Edits to a minibinder against a bacterial pentapeptide repeat protein

The target is a bacterial pentapeptide repeat protein: MDSTPRPKLHISNDPMYLLLREGCIKEFNAKRAAGDKCDLRGCDLRGLDLRGLEADGLDFSDCYFRQSDLRGVDLSRALLDGASINACKISGVLFPAELTASEIELSLLHGTRMRYSKK

The starting binder is: SIEGVSNISVKKVGELLILTFEIGGKPAQFIVMAEDAEKMTDEELRRLFRSQFFRWSVNNFGGEAAARDVLSDENLDADVEELVRRARRQLQ

Here is the predicted structure of the unmutated complex.
């Protein structure tokens, strides 16, 4: 048995998460608008094209976005505490005001987990 | 409030252009990679800024009609031109 602690990205069988993995952003958005719920916390969202995502109210806490395309996404009303955006394309992104520019840049360049400033 | 965009600030932080502003009294933070902004024409930047202001406003004011009221074309054009000017200054 392997008892050694290892960081492991969370891969969910949640149908909503799988839509993101498959690049089905419009279907994801439509299902959210119809009331479908999803839990994306701690999920592996690396290397995905997420442009067009309707992100209001989504909980991306502790997610990994490494090398994903987030251009033009409005994340200002999403939860991003603990998320990492290493090497993402982020031009045109609206970020929550609680994240300082320094936190965003550090995460972009070095993969650190972003932390909200004190309210 | 129906005042449109206010409290505009543009700063370059490392590789990022950080645009902060308020719409309807609520603060927002908009990011453009400096490298991307350098490659875009002024018209492309204007389009990017307009689209994000509109999208954010739709979400914050309850629909497209309300967003259009807040972001009338005349006020929006002036705000967008100021943002482009400030972005170019930060990239120098």
């Amino acid at each position: 048995m392997d008892s050694t602690p290892r960081p492991k990205l969370h891969i969910s069988n949640d149908p909503m998460y799988l839509l993101l993995r498959e690049g089905c952003i419009k279907e994801f958005n439509a299902k959210r608008a119809a009331g479908d719920k999803c839990d994306l916390r701690g999920c592996d969202l690396r290397g995905l094209d997420l442009r067009g995502l309707e992100a209001d109210g989504l909980d991306f806490s502790d997610c990994y976005f490494r090398q994903s395309d987030l251009r033009g996404v409005d994340l200002s009303r999403a939860l991003l505490d603990g998320a990492s955006i290493n090497a993402c394309k982020i031009s045109g992104v609206l970020f929550p005001a609680e994240l300082t520019a320094s936190e965003i840049e550090l995460s972009l360049l070095h993969g650190t987990r972003m932390r909200y400033s004190k309210k | 409030s129906i005042e449109g965009v206010s409290n505009i600030s543009v700063k370059k932080v490392g590789e990022l252009l950080i645009l902060t502003f308020e719409i309807g009294g609520k603060p927002a933070q908009f990011i453009v990679m400096a490298e991307d902004a350098e490659k875009m024409t002024d018209e492309e930047l204007r389009r990017l800024f307009r689209s994000q202001f509109f999208r954010w406003s739709v979400n914050n004011f309850g629909g497209e009609a309300a967003a259009r009221d807040v972001l009338s074309d005349e006020n929006l054009d002036a705000d967008v031109e100021e943002l482009v000017r400030r972005a170019r200054r930060q990239l120098q």

All structures and outcomes here are computed predictions about the binding interface, not measurements.

Problem 1. Is the binder with alanine in place of Ile31 predicted to bind more strongly?

Solution. Yes, stronger binding is predicted, and this variant becomes the baseline, the design that receives the next edit. Alanine, in strand 3, keeps the backbone hydrogen bonds to target Gly92 and Val93 and still touches Phe95. It loses target Ile90, which binder Leu16 now reaches, so repacking may compensate for the smaller side chain.

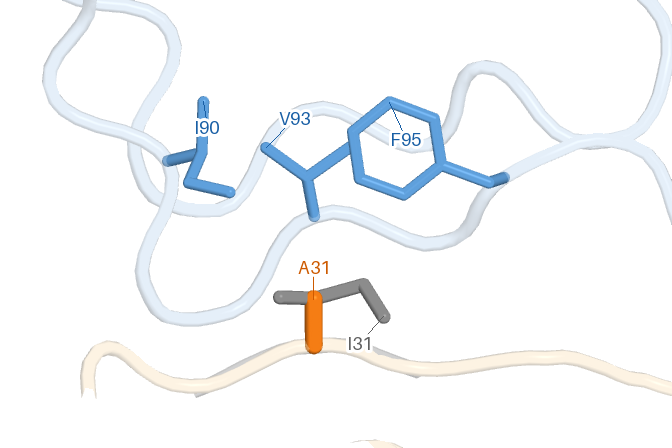
Alanine (new, orange) in place of Ile31 (old, gray), with target Ile90, Val93 and Phe95 in blue. Dashes in these pictures mark polar contacts in a single prediction; the discussion ignores those that don't recur across predictions.

Problem 2. Can lysine in place of Glu15, tyrosine in place of Phe30 and glutamate in place of Asn60 together be regarded as beneficial?

Solution. No, they are predicted to be detrimental, and are dropped. The loop lysine adds a backbone hydrogen bond to target Glu105, the strand 3 tyrosine reaches target Leu94, and the helix 2 glutamate forms a salt bridge with target Arg77. These gains leave the decline unexplained.

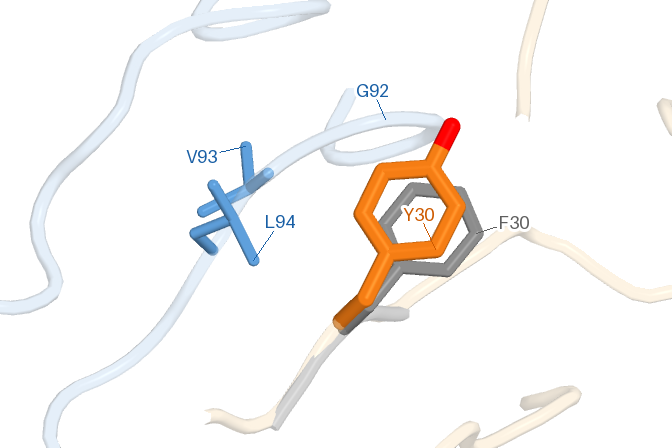
Tyrosine in place of Phe30, with target Gly92, Val93 and Leu94.

Problem 3. Is the variant with aspartate in place of Asn59 expected to bind less well than the baseline?

Solution. Yes, predicted binding is weaker, so Asn59 stays. This helix 2 asparagine hydrogen-bonds to target Asp74 and, through its backbone, Arg77. Aspartate loses both bonds and brings a negative charge near Asp74, probably causing repulsion.

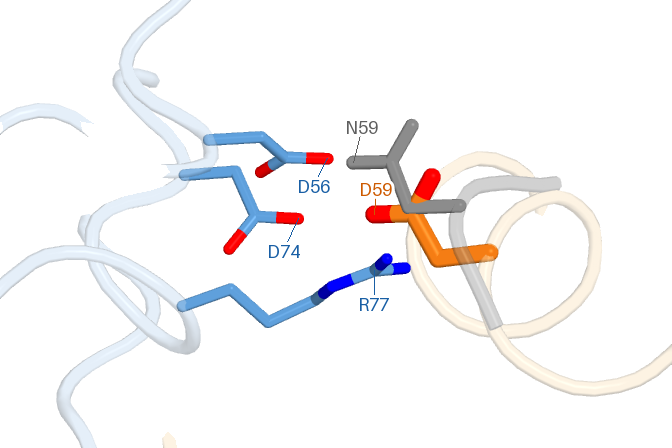
Aspartate in place of Asn59, with target Asp56, Asp74 and Arg77.

Problem 4. If we introduce arginine in place of Leu16, should we expect improvement?

Solution. No, expect a large decline; the baseline stands. From strand 2, leucine nestles against target Ile90, Ile104, Glu105 and Leu108. The arginine variant cannot be placed reliably on the target, perhaps because this mostly hydrophobic patch accommodates a long, charged side chain poorly.

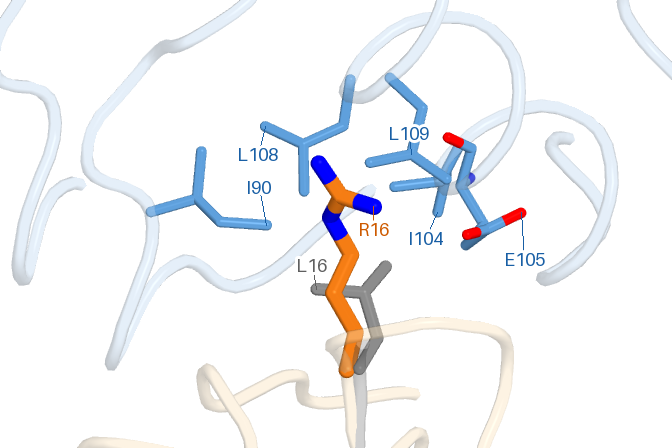
Arginine in place of Leu16, overlaid on the baseline pose, with target Ile90, Ile104, Glu105, Leu108 and Leu109.

Problem 5. Does serine in place of Asp36 disrupt association with the target?

Solution. Yes, predicted association is severely disrupted, so Asp36 stays. This helix 1 aspartate hydrogen-bonds to target Ser91, and with serine the binding arrangement becomes uncertain. Being shorter and uncharged, serine may be unable to sustain that bond.

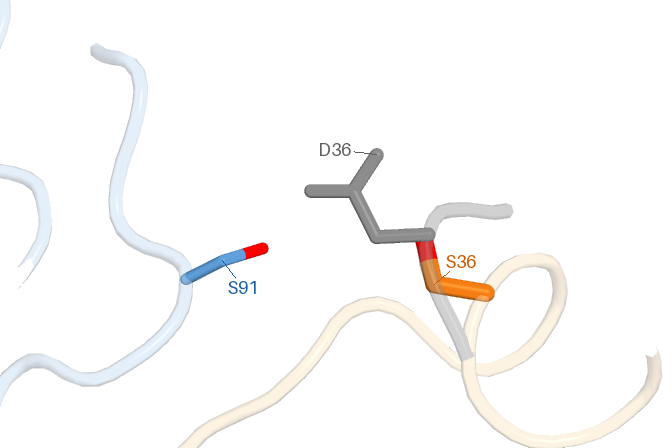
Serine in place of Asp36, with target Ser91.

Problem 6. Is predicted binding worse or better with leucine in place of Phe30?

Solution. It is predicted to be far better, giving a new baseline. Where phenylalanine touches target Gly92, leucine touches both Gly92 and Leu94. Binder Leu48 now meets Gly92 too, while binder Gln52 reaches Leu94 and hydrogen-bonds to the backbone of target Gly72. Removing the bulky ring may let helix 2 settle closer.

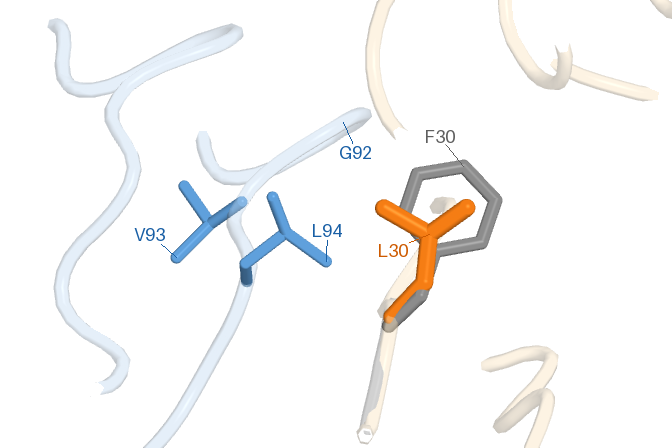
Leucine in place of Phe30, with target Gly92, Val93 and Leu94.

Problem 7. Is stronger binding predicted with tryptophan in place of Phe21, phenylalanine in place of Leu30 and serine in place of Val32?

Solution. No, predicted binding is far weaker, and the edits are dropped. The strand 2 tryptophan makes firmer contact with target Leu94, and the strand 3 serine hydrogen-bonds to target Ser91. Position 30 keeps its partners, but binder Leu16 loses target Ile90 and Leu108, and binder Leu48 loses target Gly92. The previous step makes phenylalanine a likely contributor, though it is not isolated here.

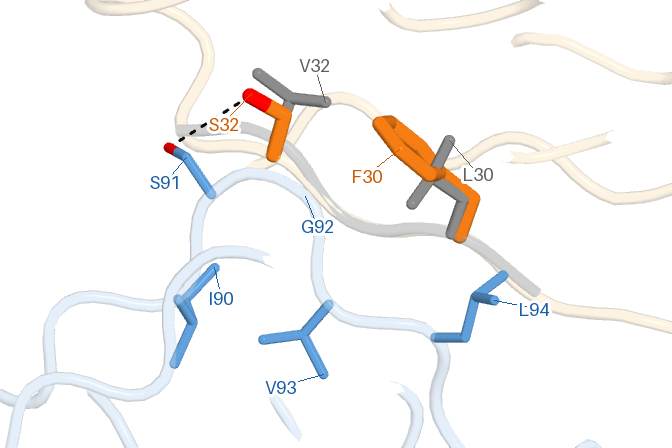
Phenylalanine in place of Leu30 and serine in place of Val32, with target Ile90 through Leu94.

Problem 8. Can alanine in place of Ile18 be regarded as beneficial?

Solution. No, it is predicted to be inconsequential, and the baseline stands. Shortening this strand 2 side chain nearly removes its contact with target Ala101, and binder Leu16 and Met33 also lose some hydrophobic contact. These interactions seem dispensable here.

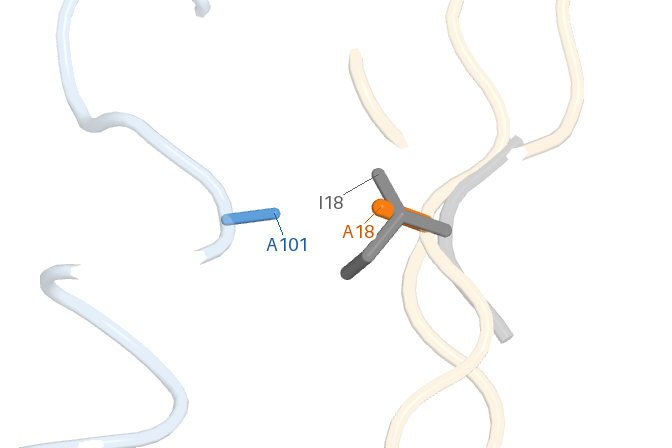
Alanine in place of Ile18, with target Ala101.

Problem 9. Is the binder expected to bind less well with asparagine in place of Gly14, leucine in place of Ile18 and isoleucine in place of Pro27?

Solution. No, comparable binding is expected, and none of the edits is kept. The loop asparagine hydrogen-bonds to target Glu105, and leucine reaches target Ile104 as well as Ala101. However, the strand 3 isoleucine only grazes target Ala97, where proline rests, and binder Leu16 and Leu48 lose contacts. Gains and losses may cancel.

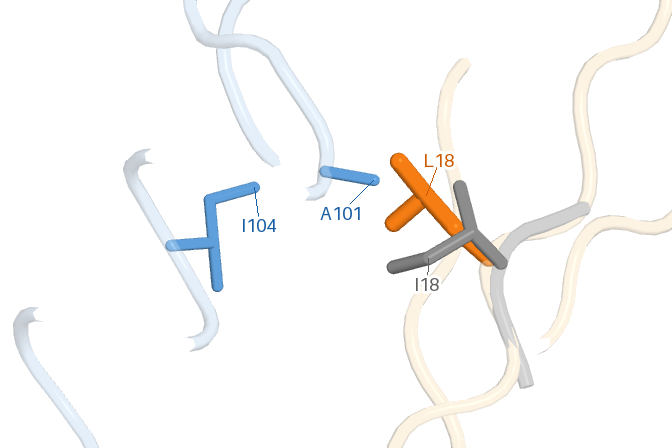
Leucine in place of Ile18, with target Ala101 and Ile104.

Problem 10. If we introduce alanine in place of both Ile18 and Phe21, and isoleucine in place of Ala31, should we expect improvement?

Solution. Yes, improvement is expected, and all three enter the baseline. Isoleucine preserves the backbone pairing and lies against target Ile90, Phe95 and Ile104, while the alanines make little or no contact. Binder Asn60 gains target Ser76 and Arg77, and binder Leu16 loses target Ile90 and Leu108. Since the first step favors alanine at 31, the preferred size probably depends on the surrounding residues; no single edit can take the credit.

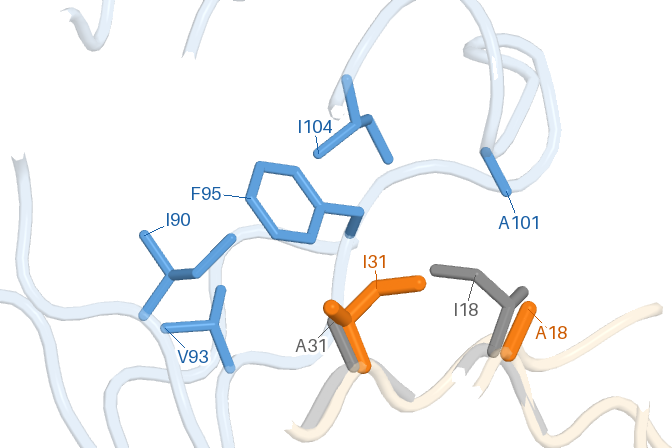
Isoleucine in place of Ala31 and alanine in place of Ile18, with target Ile90, Phe95, Ala101 and Ile104.

Problem 11. Does lysine in place of Gln29 disrupt association?

Solution. No, predicted association is essentially unaffected; glutamine stays. Both residues pair the strand 3 backbone with target Phe95 and hydrogen-bond to the backbone of target Leu99. Lysine trades a bond to target Pro96 for one to Ala97, suggesting that either long donor serves.

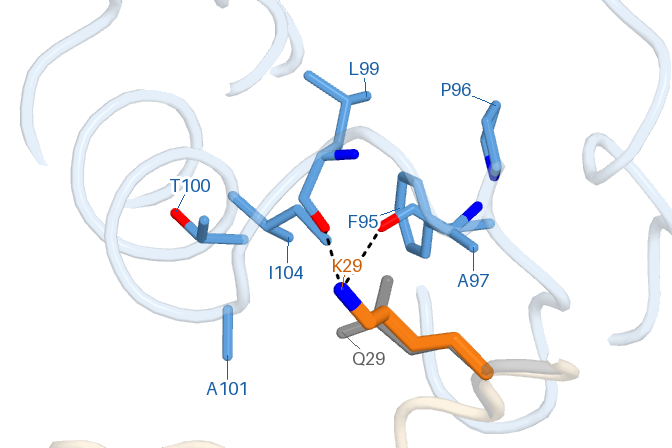
Lysine in place of Gln29, with target Phe95, Pro96, Ala97 and Leu99.

Problem 12. Is predicted binding worse or better with lysine in place of both Glu3 and Gln52, and methionine in place of Arg55?

Solution. Neither; predicted binding is about the same, and the baseline stands. Loop position 3 has no lasting target contact either way. In helix 2, Lys52 preserves glutamine's hydrogen bonds to the backbones of target Gly72 and Gly92. Methionine gives up arginine's contacts with target Gly72 and Asp74, apparently at little cost in this combination.

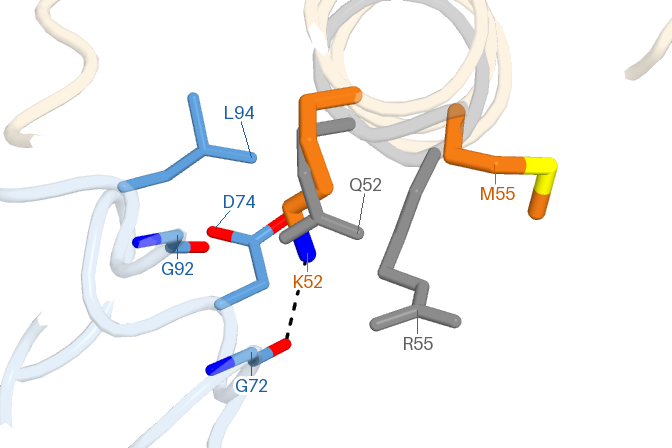
Lysine in place of Gln52 and methionine in place of Arg55, with target Gly72, Asp74, Gly92 and Leu94.

Problem 13. Is the variant with valine in place of Ile31 predicted to bind more strongly?

Solution. No, predicted binding is comparable, so isoleucine stays. Valine no longer reaches target Ile104 but retains Ile90, Phe95 and the backbone pairing, which seem sufficient.

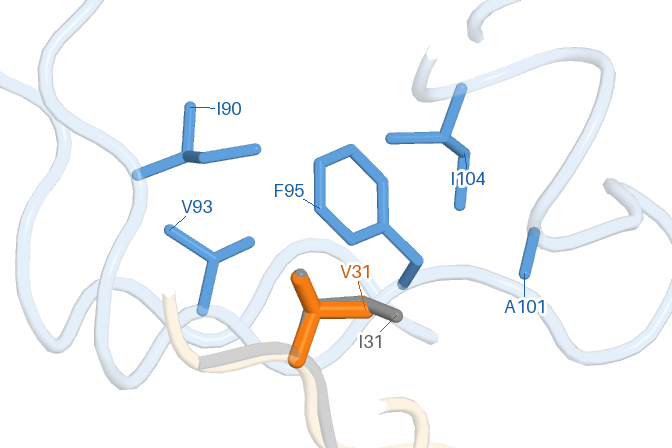
Valine in place of Ile31, with target Ile90, Val93, Phe95 and Ile104.

Problem 14. Can leucine in place of Val13, aspartate in place of Asn59 and tyrosine in place of Asn60 be regarded as beneficial?

Solution. No, the combination is predicted to be detrimental, and is dropped. The strand 1 leucine keeps target Ala101 but loses Ser102, and tyrosine forfeits the hydrogen bond to target Ser76. Aspartate sits near the like charges of target Asp56 and Asp74, a plausible cause given its effect alone in step 3.

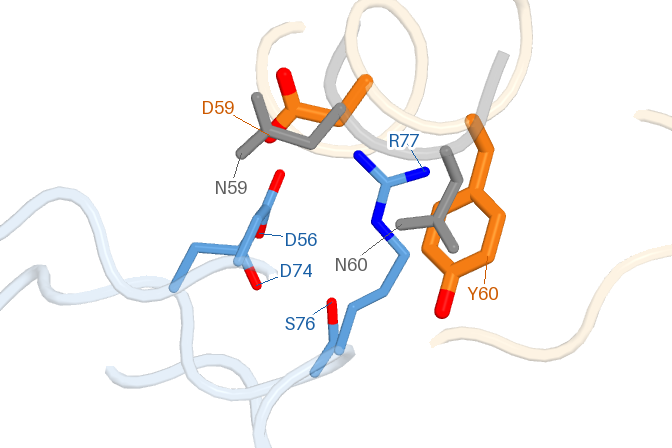
Aspartate in place of Asn59 and tyrosine in place of Asn60, with target Asp56, Asp74, Ser76 and Arg77.

Problem 15. Is the variant with aspartate in place of Glu15 expected to bind less well than the baseline?

Solution. No, comparable binding is expected; glutamate stays. The backbone hydrogen bond to target Glu105 survives. Aspartate brings its negative charge near that residue, which a flexible loop may tolerate.

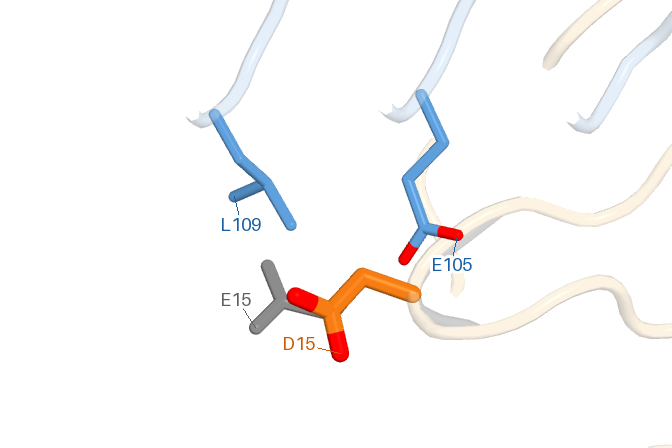
Aspartate in place of Glu15, with target Glu105 and Leu109.

Problem 16. If we introduce serine in place of Glu15, should we expect improvement?

Solution. No, expect no meaningful change; the baseline stands. Serine keeps the backbone bond to target Glu105 and adds one from its hydroxyl, while binder Met33 loses target Leu108. The extra bond may gain little because water competes for it.

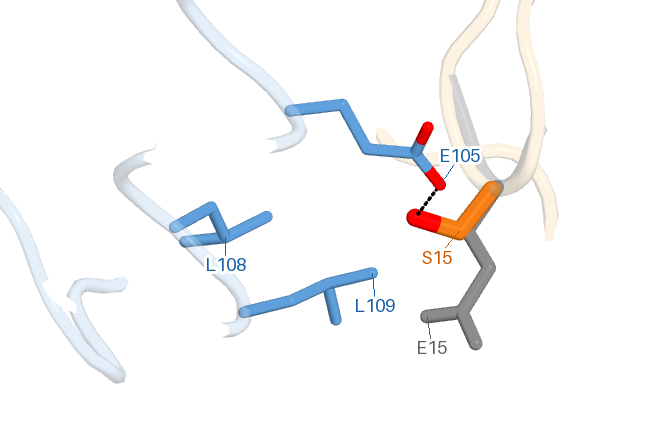
Serine in place of Glu15, with target Glu105, Leu108 and Leu109.

The best design overall comes from step 10 and is predicted to bind far better than the start, with a confidently modelled interface. It carries alanine in place of Ile18 and Phe21 and leucine in place of Phe30, with Ile31 restored.

Its sequence is: SIEGVSNISVKKVGELLALTAEIGGKPAQLIVMAEDAEKMTDEELRRLFRSQFFRWSVNNFGGEAAARDVLSDENLDADVEELVRRARRQLQ

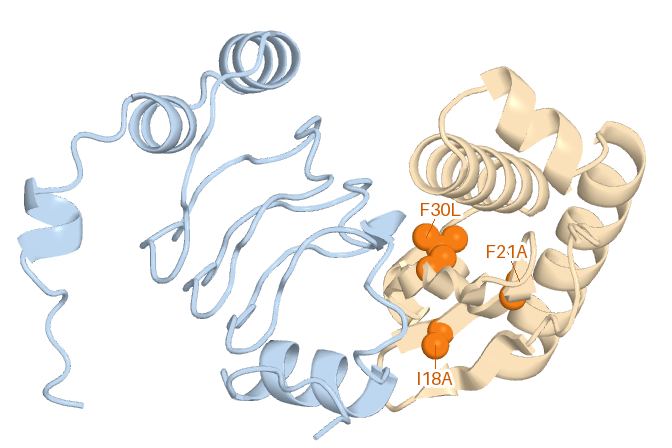
The whole final complex, with the target pale blue, the binder pale orange and the side chains that differ from the start as orange spheres.

Against this target, the predictions favor a binder strand that pairs with the backbones of target Gly92, Val93 and Phe95 through positions 29 and 31. Position 29 accepts glutamine or lysine, 30 prefers leucine to phenylalanine, and 31 takes an aliphatic side chain suited to its neighbors. Binder Leu16 and Met33 cover the hydrophobic surface around target Ile90, Ile104 and Leu108.

Among polar contacts, the predictions favor binder Asp36 facing target Ser91, a long hydrogen-bond donor at binder position 52, and neutral Asn59 facing target Asp74. Binder positions 15 and 18 appear tolerant. The choices to avoid are arginine at 16, serine at 36, aspartate at 59 and probably any aromatic ring at 30.